How does a binder grip a surface where aromatic and aliphatic side chains lie among charges of both signs? It has to cover the oily parts while giving polar groups partners to replace the water they lose. That is the problem posed by this site on the arabinose metabolism transcriptional repressor from Bacillaceae.

Target sequence: MHHHHHHLEVLFQGPLGSEFMLPKYAQVKEEISSWINQGKILPDQKIPTENELMQQFGVSRHTIRKAIGDLVSQGLLYSVQGGGTFVA

Starting nanobody (VHH): QVQLVESGGGLVQAGGSLTLSCVASGRIGSIGAMGWFRQAPGKEREFVAAIRLSGGSTNYADSVKGRFTISRDDAKNTVYLQMNSLKPEETAVYYCAAGDWAFDNFGEKVFDYWGQGTQVTVSS

Modelled complex:
Amino acid sequence: MHHHHHHLEVLFQGPLGSEFMLPKYAQVKEEISSWINQGKILPDQKIPTENELMQQFGVSRHTIRKAIGDLVSQGLLYSVQGGGTFVA
Amino acid sequence: QVQLVESGGGLVQAGGSLTLSCVASGRIGSIGAMGWFRQAPGKEREFVAAIRLSGGSTNYADSVKGRFTISRDDAKNTVYLQMNSLKPEETAVYYCAAGDWAFDNFGEKVFDYWGQGTQVTVSS
Repeated sequence: MHHHHHHLEVLFQGPLGSEFMLPKYAQVKEEISSWINQGKILPDQKIPTENELMQQFGVSRHTIRKAIGDLVSQGLLYSVQGGGTFVA
Repeated sequence: QVQLVESGGGLVQAGGSLTLSCVASGRIGSIGAMGWFRQAPGKEREFVAAIRLSGGSTNYADSVKGRFTISRDDAKNTVYLQMNSLKPEETAVYYCAAGDWAFDNFGEKVFDYWGQGTQVTVSS
């Protein structure tokens, strides 16, 4: 088992029972991605606001913005200035 | 997990009032929204009302606005639906629902937990 933290997709257990903790921003990304995959938010529908995401995840605005920014650069979300963030 | 138990259903005459209750138990600290749906015989289950547990904002189906009120008692982990001026077409099984997240839409998919339902019958 490599003994280092990578920003991997999920918390997982290694072959020897050890665990890796995903960074908070990666946990946020995985949760938002699951909403899209489960059809909870459809294309062109708005995701929760940054304030709502901060509150319910218990994380900083910086963490939320990093997660959203990554998903936007991957083409899964898009942002409208002053209008929020939407499923692409 | 989260368990939801509805109560307060029954028979009421048209124009009457009824209050439904939904008690949440289990890992309720993760719940972001609660609401009510209803299913009349032979119809799809439809949204009635929801409340965001953070901030307390409420949303209603157009057909019930002004007559139904959703409210919450945090101390009892209970959500209420006050139904006034009931119509016979509101005869249905009423379901309590809860979701881990509060979304801007109220489709069934955004609600993760469901009660068994309580029958409301409105006679003419």

Every structure and every effect on binding here comes from a prediction model and its scoring of the interface, not from measurement. Each mutant is built on and compared with the template, the best design so far. Numbering is sequential along each chain, not by an antibody scheme, and CDR1, CDR2 and CDR3 are the binder's variable loops.

What does Val110Pro/Asp112Tyr do in CDR3, where Val110 rests against the target's Lys40 and Asp112 forms a salt bridge with it?

Result: A predicted loss. The model finds no reliable placement for the binder. Tyrosine removes the charge pairing and proline restricts the backbone, so either could be responsible.

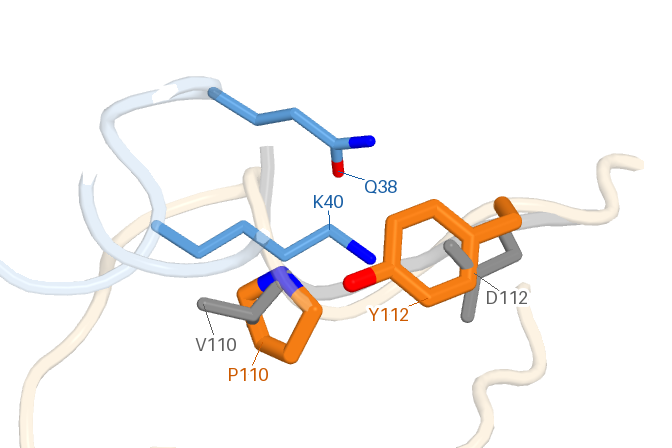
Val110Pro/Asp112Tyr is overlaid on the template's pose near target Gln38 and Lys40, with old side chains gray, new ones orange and target residues blue. Dashes in these pictures mark polar contacts in a single prediction; the discussion ignores those that don't recur across predictions.

In CDR3, Asp100 grazes target Gln56, while Phe103 lies against target Trp35, Lys40 and Ile41. How does Asp100Phe/Phe103Tyr fare?

Result: It is inferior by the score, and its position is uncertain. Added bulk at 100 or a hydroxyl in a mostly nonpolar contact may be the cause.

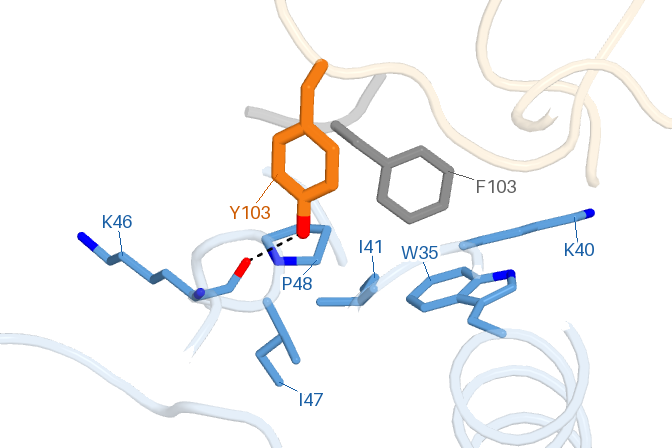
Phe103Tyr is shown with target residues including Trp35, Lys40 and Ile41.

CDR3's Asn105 hydrogen-bonds to the backbone of target Lys40. What follows from Asn105Tyr?

Result: Predicted affinity is lower, with no dependable binding geometry. A long aromatic side chain probably cannot reproduce the short amide's bond.

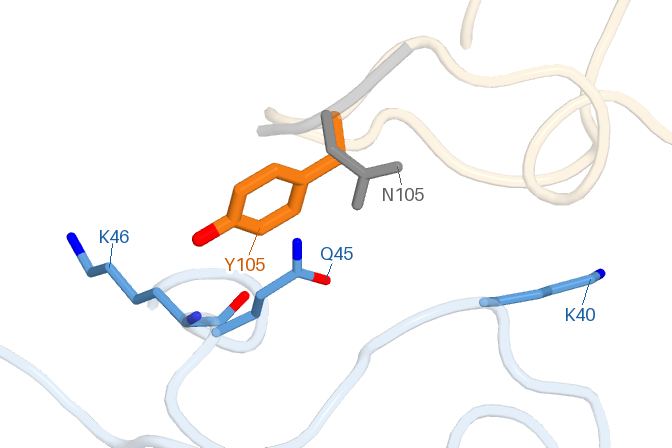
Asn105Tyr is laid onto the template's pose beside target Lys40, Gln45 and Lys46.

What if Asp112Leu replaces the binder's salt-bridge partner for target Lys40?

Result: The change is computed to be unfavorable, and the docking becomes doubtful. Leucine has a similar branched shape but no charge, which suggests that the ion pair matters.

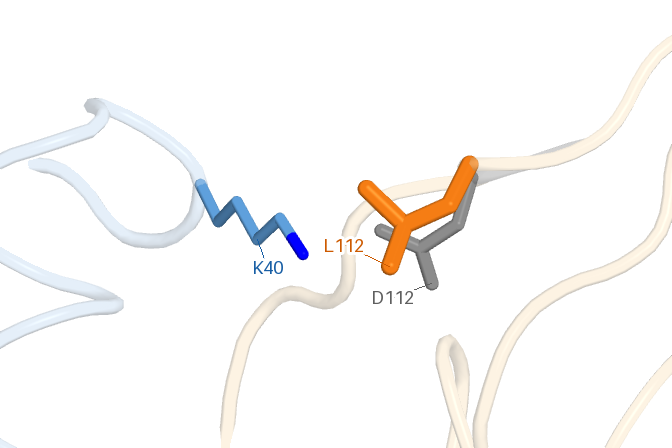
Asp112Leu is superimposed on the template's pose next to target Lys40.

How does Asn105Arg compare, exchanging the amide bonded to the target's Lys40 backbone for a long cation?

Result: This mutant is inferior by the score and has no settled placement. Arginine may overreach the backbone site, and nearby target lysines could repel it.

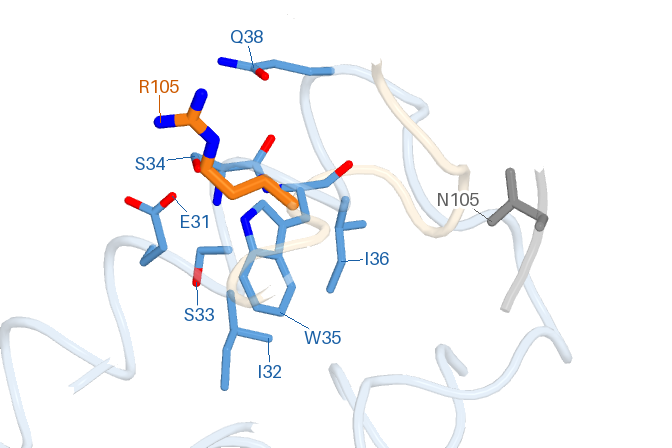
Asn105Arg is overlaid on the template's pose, with target residues including Glu31, Trp35 and Gln38.

CDR3's Trp101 hydrogen-bonds to target Glu31 and touches target Trp35, Leu53, Gln56 and Phe57. What happens when Trp101Thr/Phe103Val replaces both it and the ring on target Trp35, Lys40 and Ile41?

Result: A loss is predicted, and the complex is poorly defined. Two small side chains presumably leave much of the nonpolar surface uncovered.

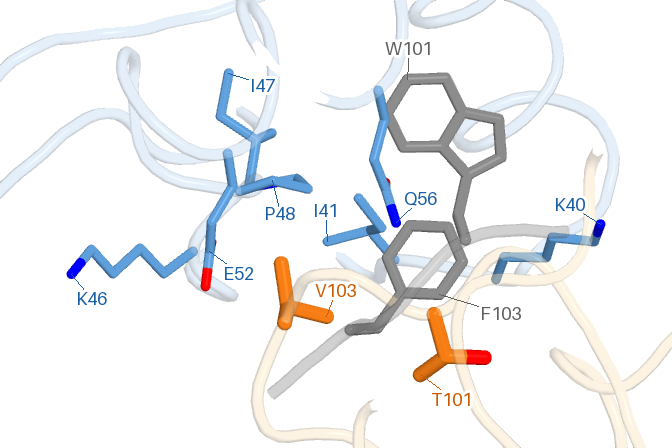
Trp101Thr/Phe103Val is placed on the template's pose, with target residues including Lys40, Ile41 and Gln56.

And Phe103Val alone, at the contact with target Trp35, Lys40 and Ile41?

Result: Predicted affinity is lower, without a trustworthy pose. Valine is hydrophobic but probably too short to span this patch.

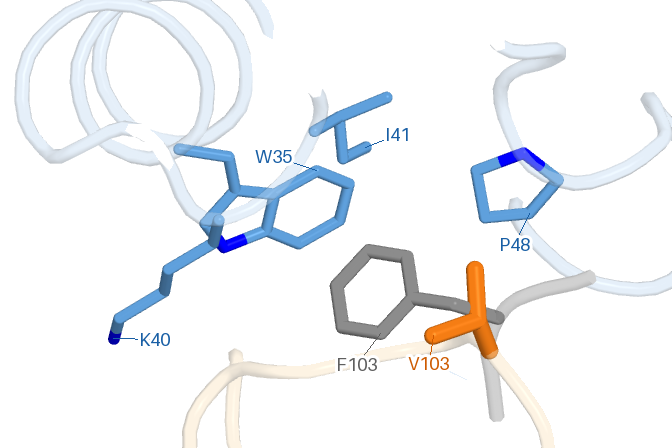
Phe103Val appears with target Trp35, Lys40, Ile41 and Pro48.

What does Phe103Glu do, putting an acid where the ring meets target Lys40, Trp35 and Ile41?

Result: It is computed to be unfavorable, and no clear arrangement emerges. Any attraction to the lysine seems insufficient to pay for burying a charge and losing the ring.

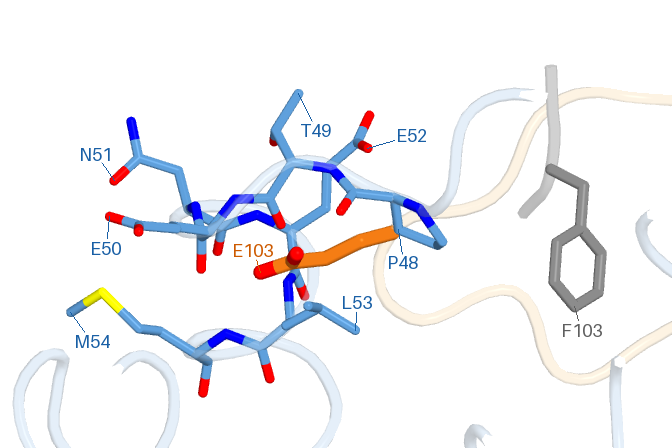
Phe103Glu is overlaid on the template's pose, with the target stretch from Pro48 to Met54.

Ala102 in CDR3 has no lasting contact with the target. What is the effect of Ala102Ile?

Result: A predicted gain, and this mutant becomes the template. Ile102 lies against target Gln56 and hydrogen-bonds to it through the binder's backbone. These contacts apparently outweigh two side effects: binder Trp101 loses touch with target Leu53, and binder Asp104 now sits near the like charge of target Glu52.

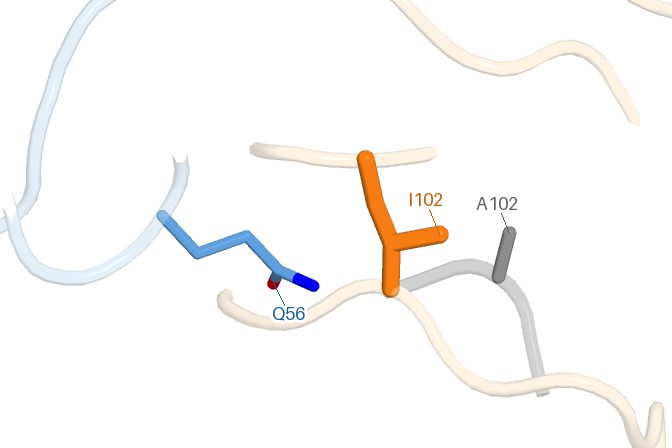
Ala102Ile is shown beside target Gln56.

Binder Trp101 now touches target His6, Glu31, Trp35, Gln56 and Phe57, keeping its hydrogen bond to Glu31. How does Trp101Leu perform?

Result: Predicted affinity is far lower, and the model cannot place the binder with confidence. Leucine has neither the indole's broad face nor its hydrogen-bond donor, and both may matter.

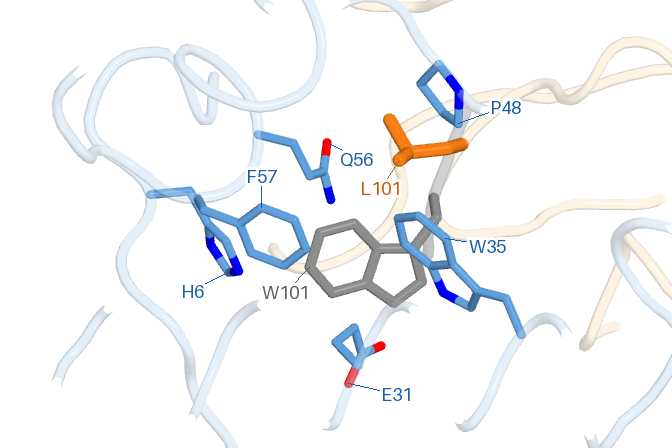
Trp101Leu appears among target residues including Glu31, Trp35 and Phe57.

With Ile102 in place, what comes of Asn105Tyr, at the residue bonded to the target's Lys40 backbone?

Result: A large predicted loss, with the pose unresolved. The contacts at 102 do not seem to make the asparagine's bond dispensable.

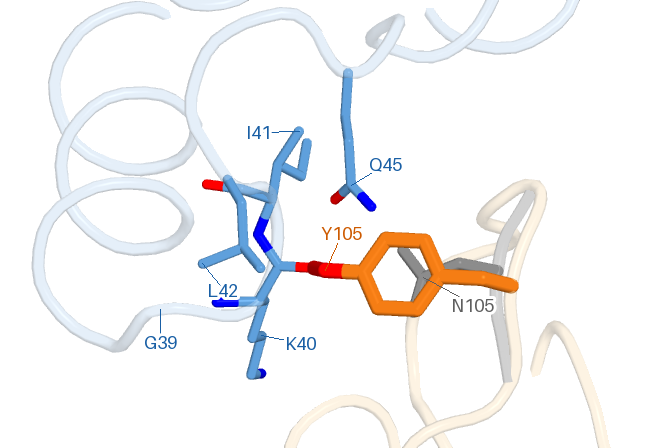
Asn105Tyr is shown with target Gly39 through Leu42, and Gln45.

CDR3's Asp104 lies close to another acid, target Glu52. What does Asp104His bring?

Result: The mutant is far superior by the score and is carried forward. His104 hydrogen-bonds to target Glu52 and leans on target Lys46. The likely reason is that one change both removes a repulsion and supplies a partner for the acid.

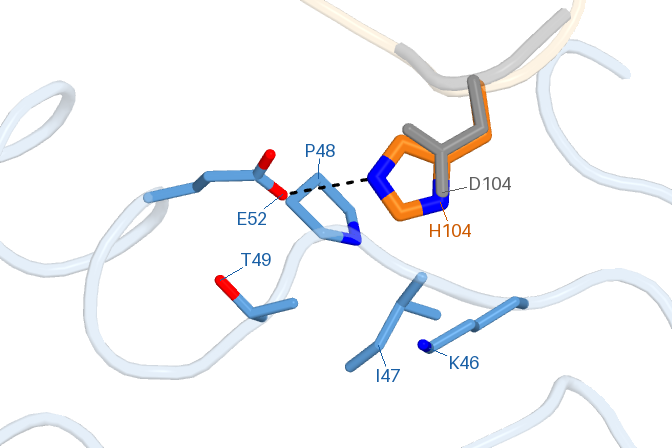
Asp104His is drawn with target residues including Lys46, Pro48 and Glu52.

The binder's Arg52, in CDR2, began in a salt bridge with the target's Glu52 but now has no stable contact. What about Arg52Asn/Asn105Tyr, which also alters the partner of the target's Lys40 backbone?

Result: The pair is computed to be strongly unfavorable and yields no convincing complex. Asn105Tyr is the likelier cause, given its predicted losses alone.

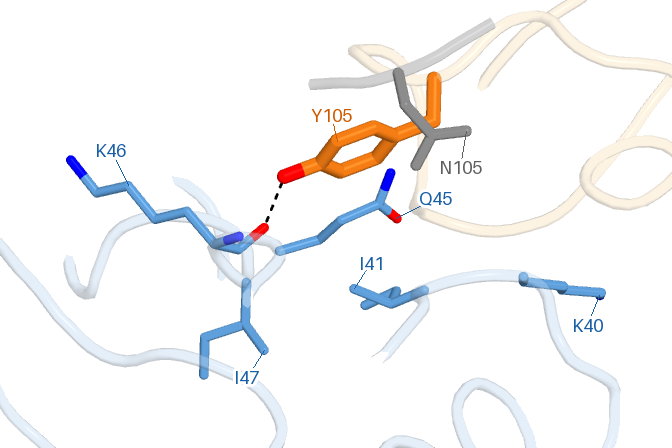
Asn105Tyr appears with target residues including Lys40, Gln45 and Lys46.

Gly29 in CDR1 brushes target His4, and binder Asp112 pairs with target Lys40. Where does Gly29Leu/Asp112Glu rank?

Result: It is far inferior by the score, with an uncertain binding mode. The charge is preserved, so the acid's extra length or the replacement of a small, flexible glycine may be at fault.

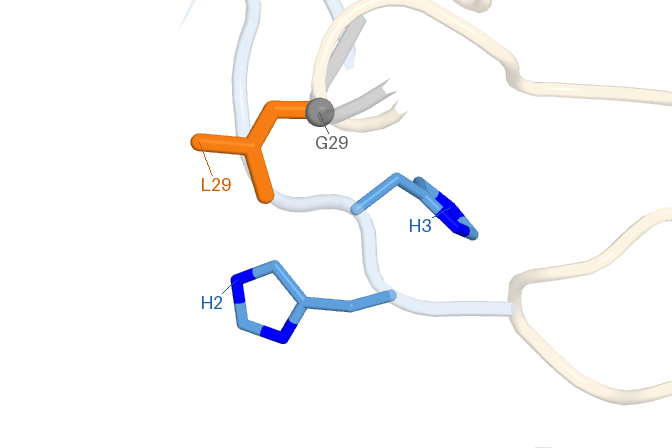
Gly29Leu is laid onto the template's pose near target His2 and His3.

What happens with Phe103Leu, which sets a sizeable aliphatic group where the ring meets target Trp35, Lys40 and Ile41?

Result: Predicted affinity is much lower, and the placement is unreliable. Hydrophobicity alone appears insufficient, pointing to a need for phenylalanine's size and flat shape.

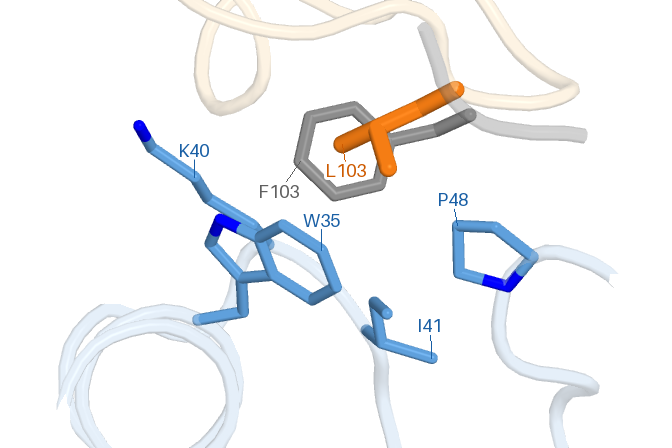
Phe103Leu is shown with target Trp35, Lys40, Ile41 and Pro48.

Neither Arg52 nor Gly55 in CDR2 touches the target consistently. How does Arg52Asn/Gly55Asp turn out?

Result: Predicted affinity is higher, and both changes enter the template. Neither new residue holds a contact, but binder Ile31 gains a backbone hydrogen bond to target His4. Local contacts do not explain the result, and neither change can be credited separately.

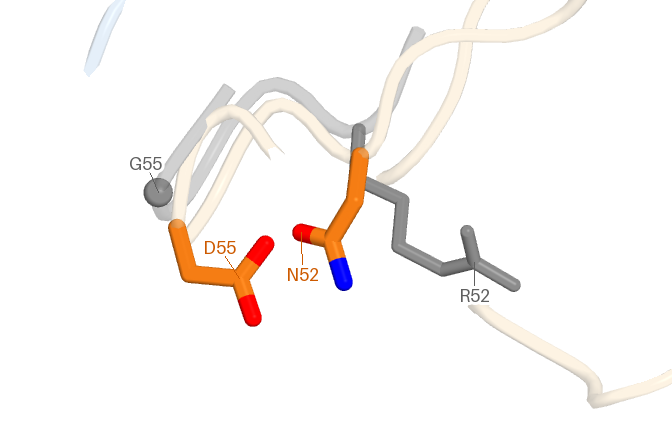
Arg52Asn/Gly55Asp is shown with no target residue near enough to draw.

CDR1's Ser30 bonds through its backbone to target His6, while binder Trp101 bonds to target Glu31 and touches target His6, Trp35, Gln56 and Phe57. What does Ser30Arg/Trp101Leu do?

Result: A large loss is predicted, and no firm pose remains. Trp101Leu did similarly alone and could account for this, leaving the effect of Ser30Arg unknown.

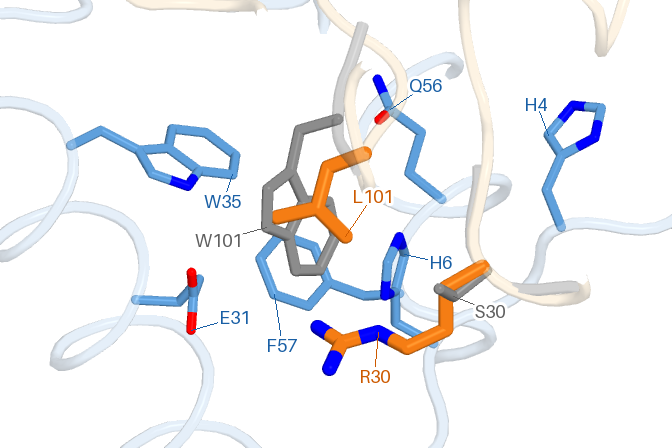
Ser30Arg/Trp101Leu is overlaid on the template's pose, with target residues including His6, Glu31 and Trp35.

Binder Phe103 still covers target Trp35, Lys40 and Ile41, and binder Asn105 touches target Gln45 besides bonding to the Lys40 backbone. How does Phe103Leu/Asn105Tyr compare?

Result: It is computed to be highly unfavorable, with the docking left in doubt. Each change was a predicted loss alone, and the improvements elsewhere apparently cannot compensate.

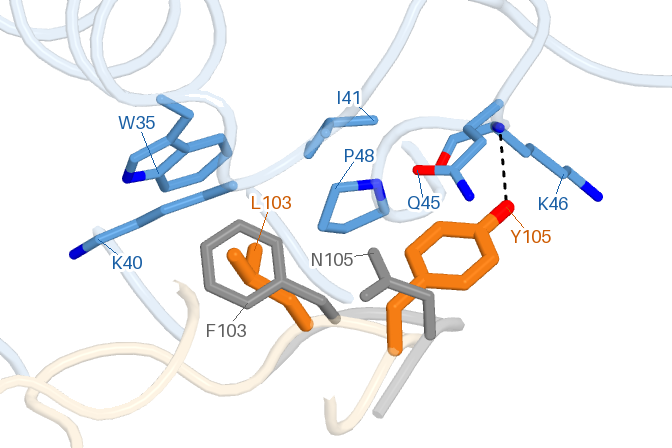
Phe103Leu/Asn105Tyr appears with target residues including Trp35, Lys40 and Gln45.

The best design overall carries Arg52Asn/Gly55Asp/Ala102Ile/Asp104His. It is far superior to the start by the score, and its interface is confidently predicted.

Final sequence: QVQLVESGGGLVQAGGSLTLSCVASGRIGSIGAMGWFRQAPGKEREFVAAINLSDGSTNYADSVKGRFTISRDDAKNTVYLQMNSLKPEETAVYYCAAGDWIFHNFGEKVFDYWGQGTQVTVSS

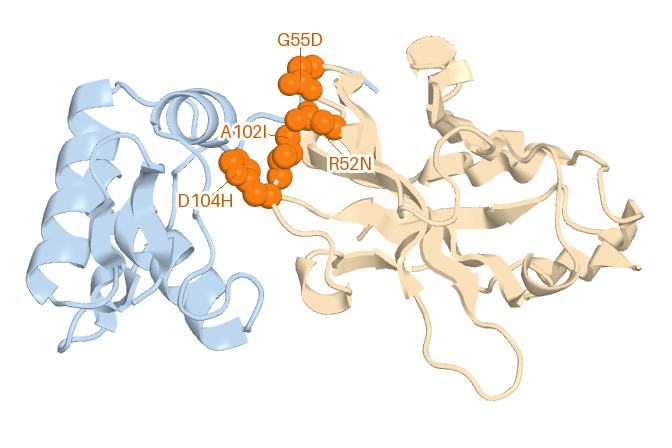
The whole final complex is shown with the target pale blue, the binder pale orange and side chains that differ from the start as orange spheres.

What, then, does this target want from a binder? The predictions favor an interface carried by CDR3. Tryptophan at 101 and phenylalanine at 103 cover the surface around target Trp35, with the indole also bonding to target Glu31. Isoleucine at 102 supplies nonpolar bulk against target Gln56, and histidine at 104 offers target Glu52 a hydrogen bond. A short amide at 105 and aspartate at 112 engage the backbone and charge of target Lys40.

Asn52 and Asp55 in CDR2 are favored as a pair, for unclear reasons. Modelled contacts with target Met1, His4 and His6 deserve caution, since these residues appear to belong to a purification tag. The predictions argue against shrinking the aromatics at 101 and 103, placing an acid at 103 or 104, putting a bulky residue at 105, or removing the negative charge at 112.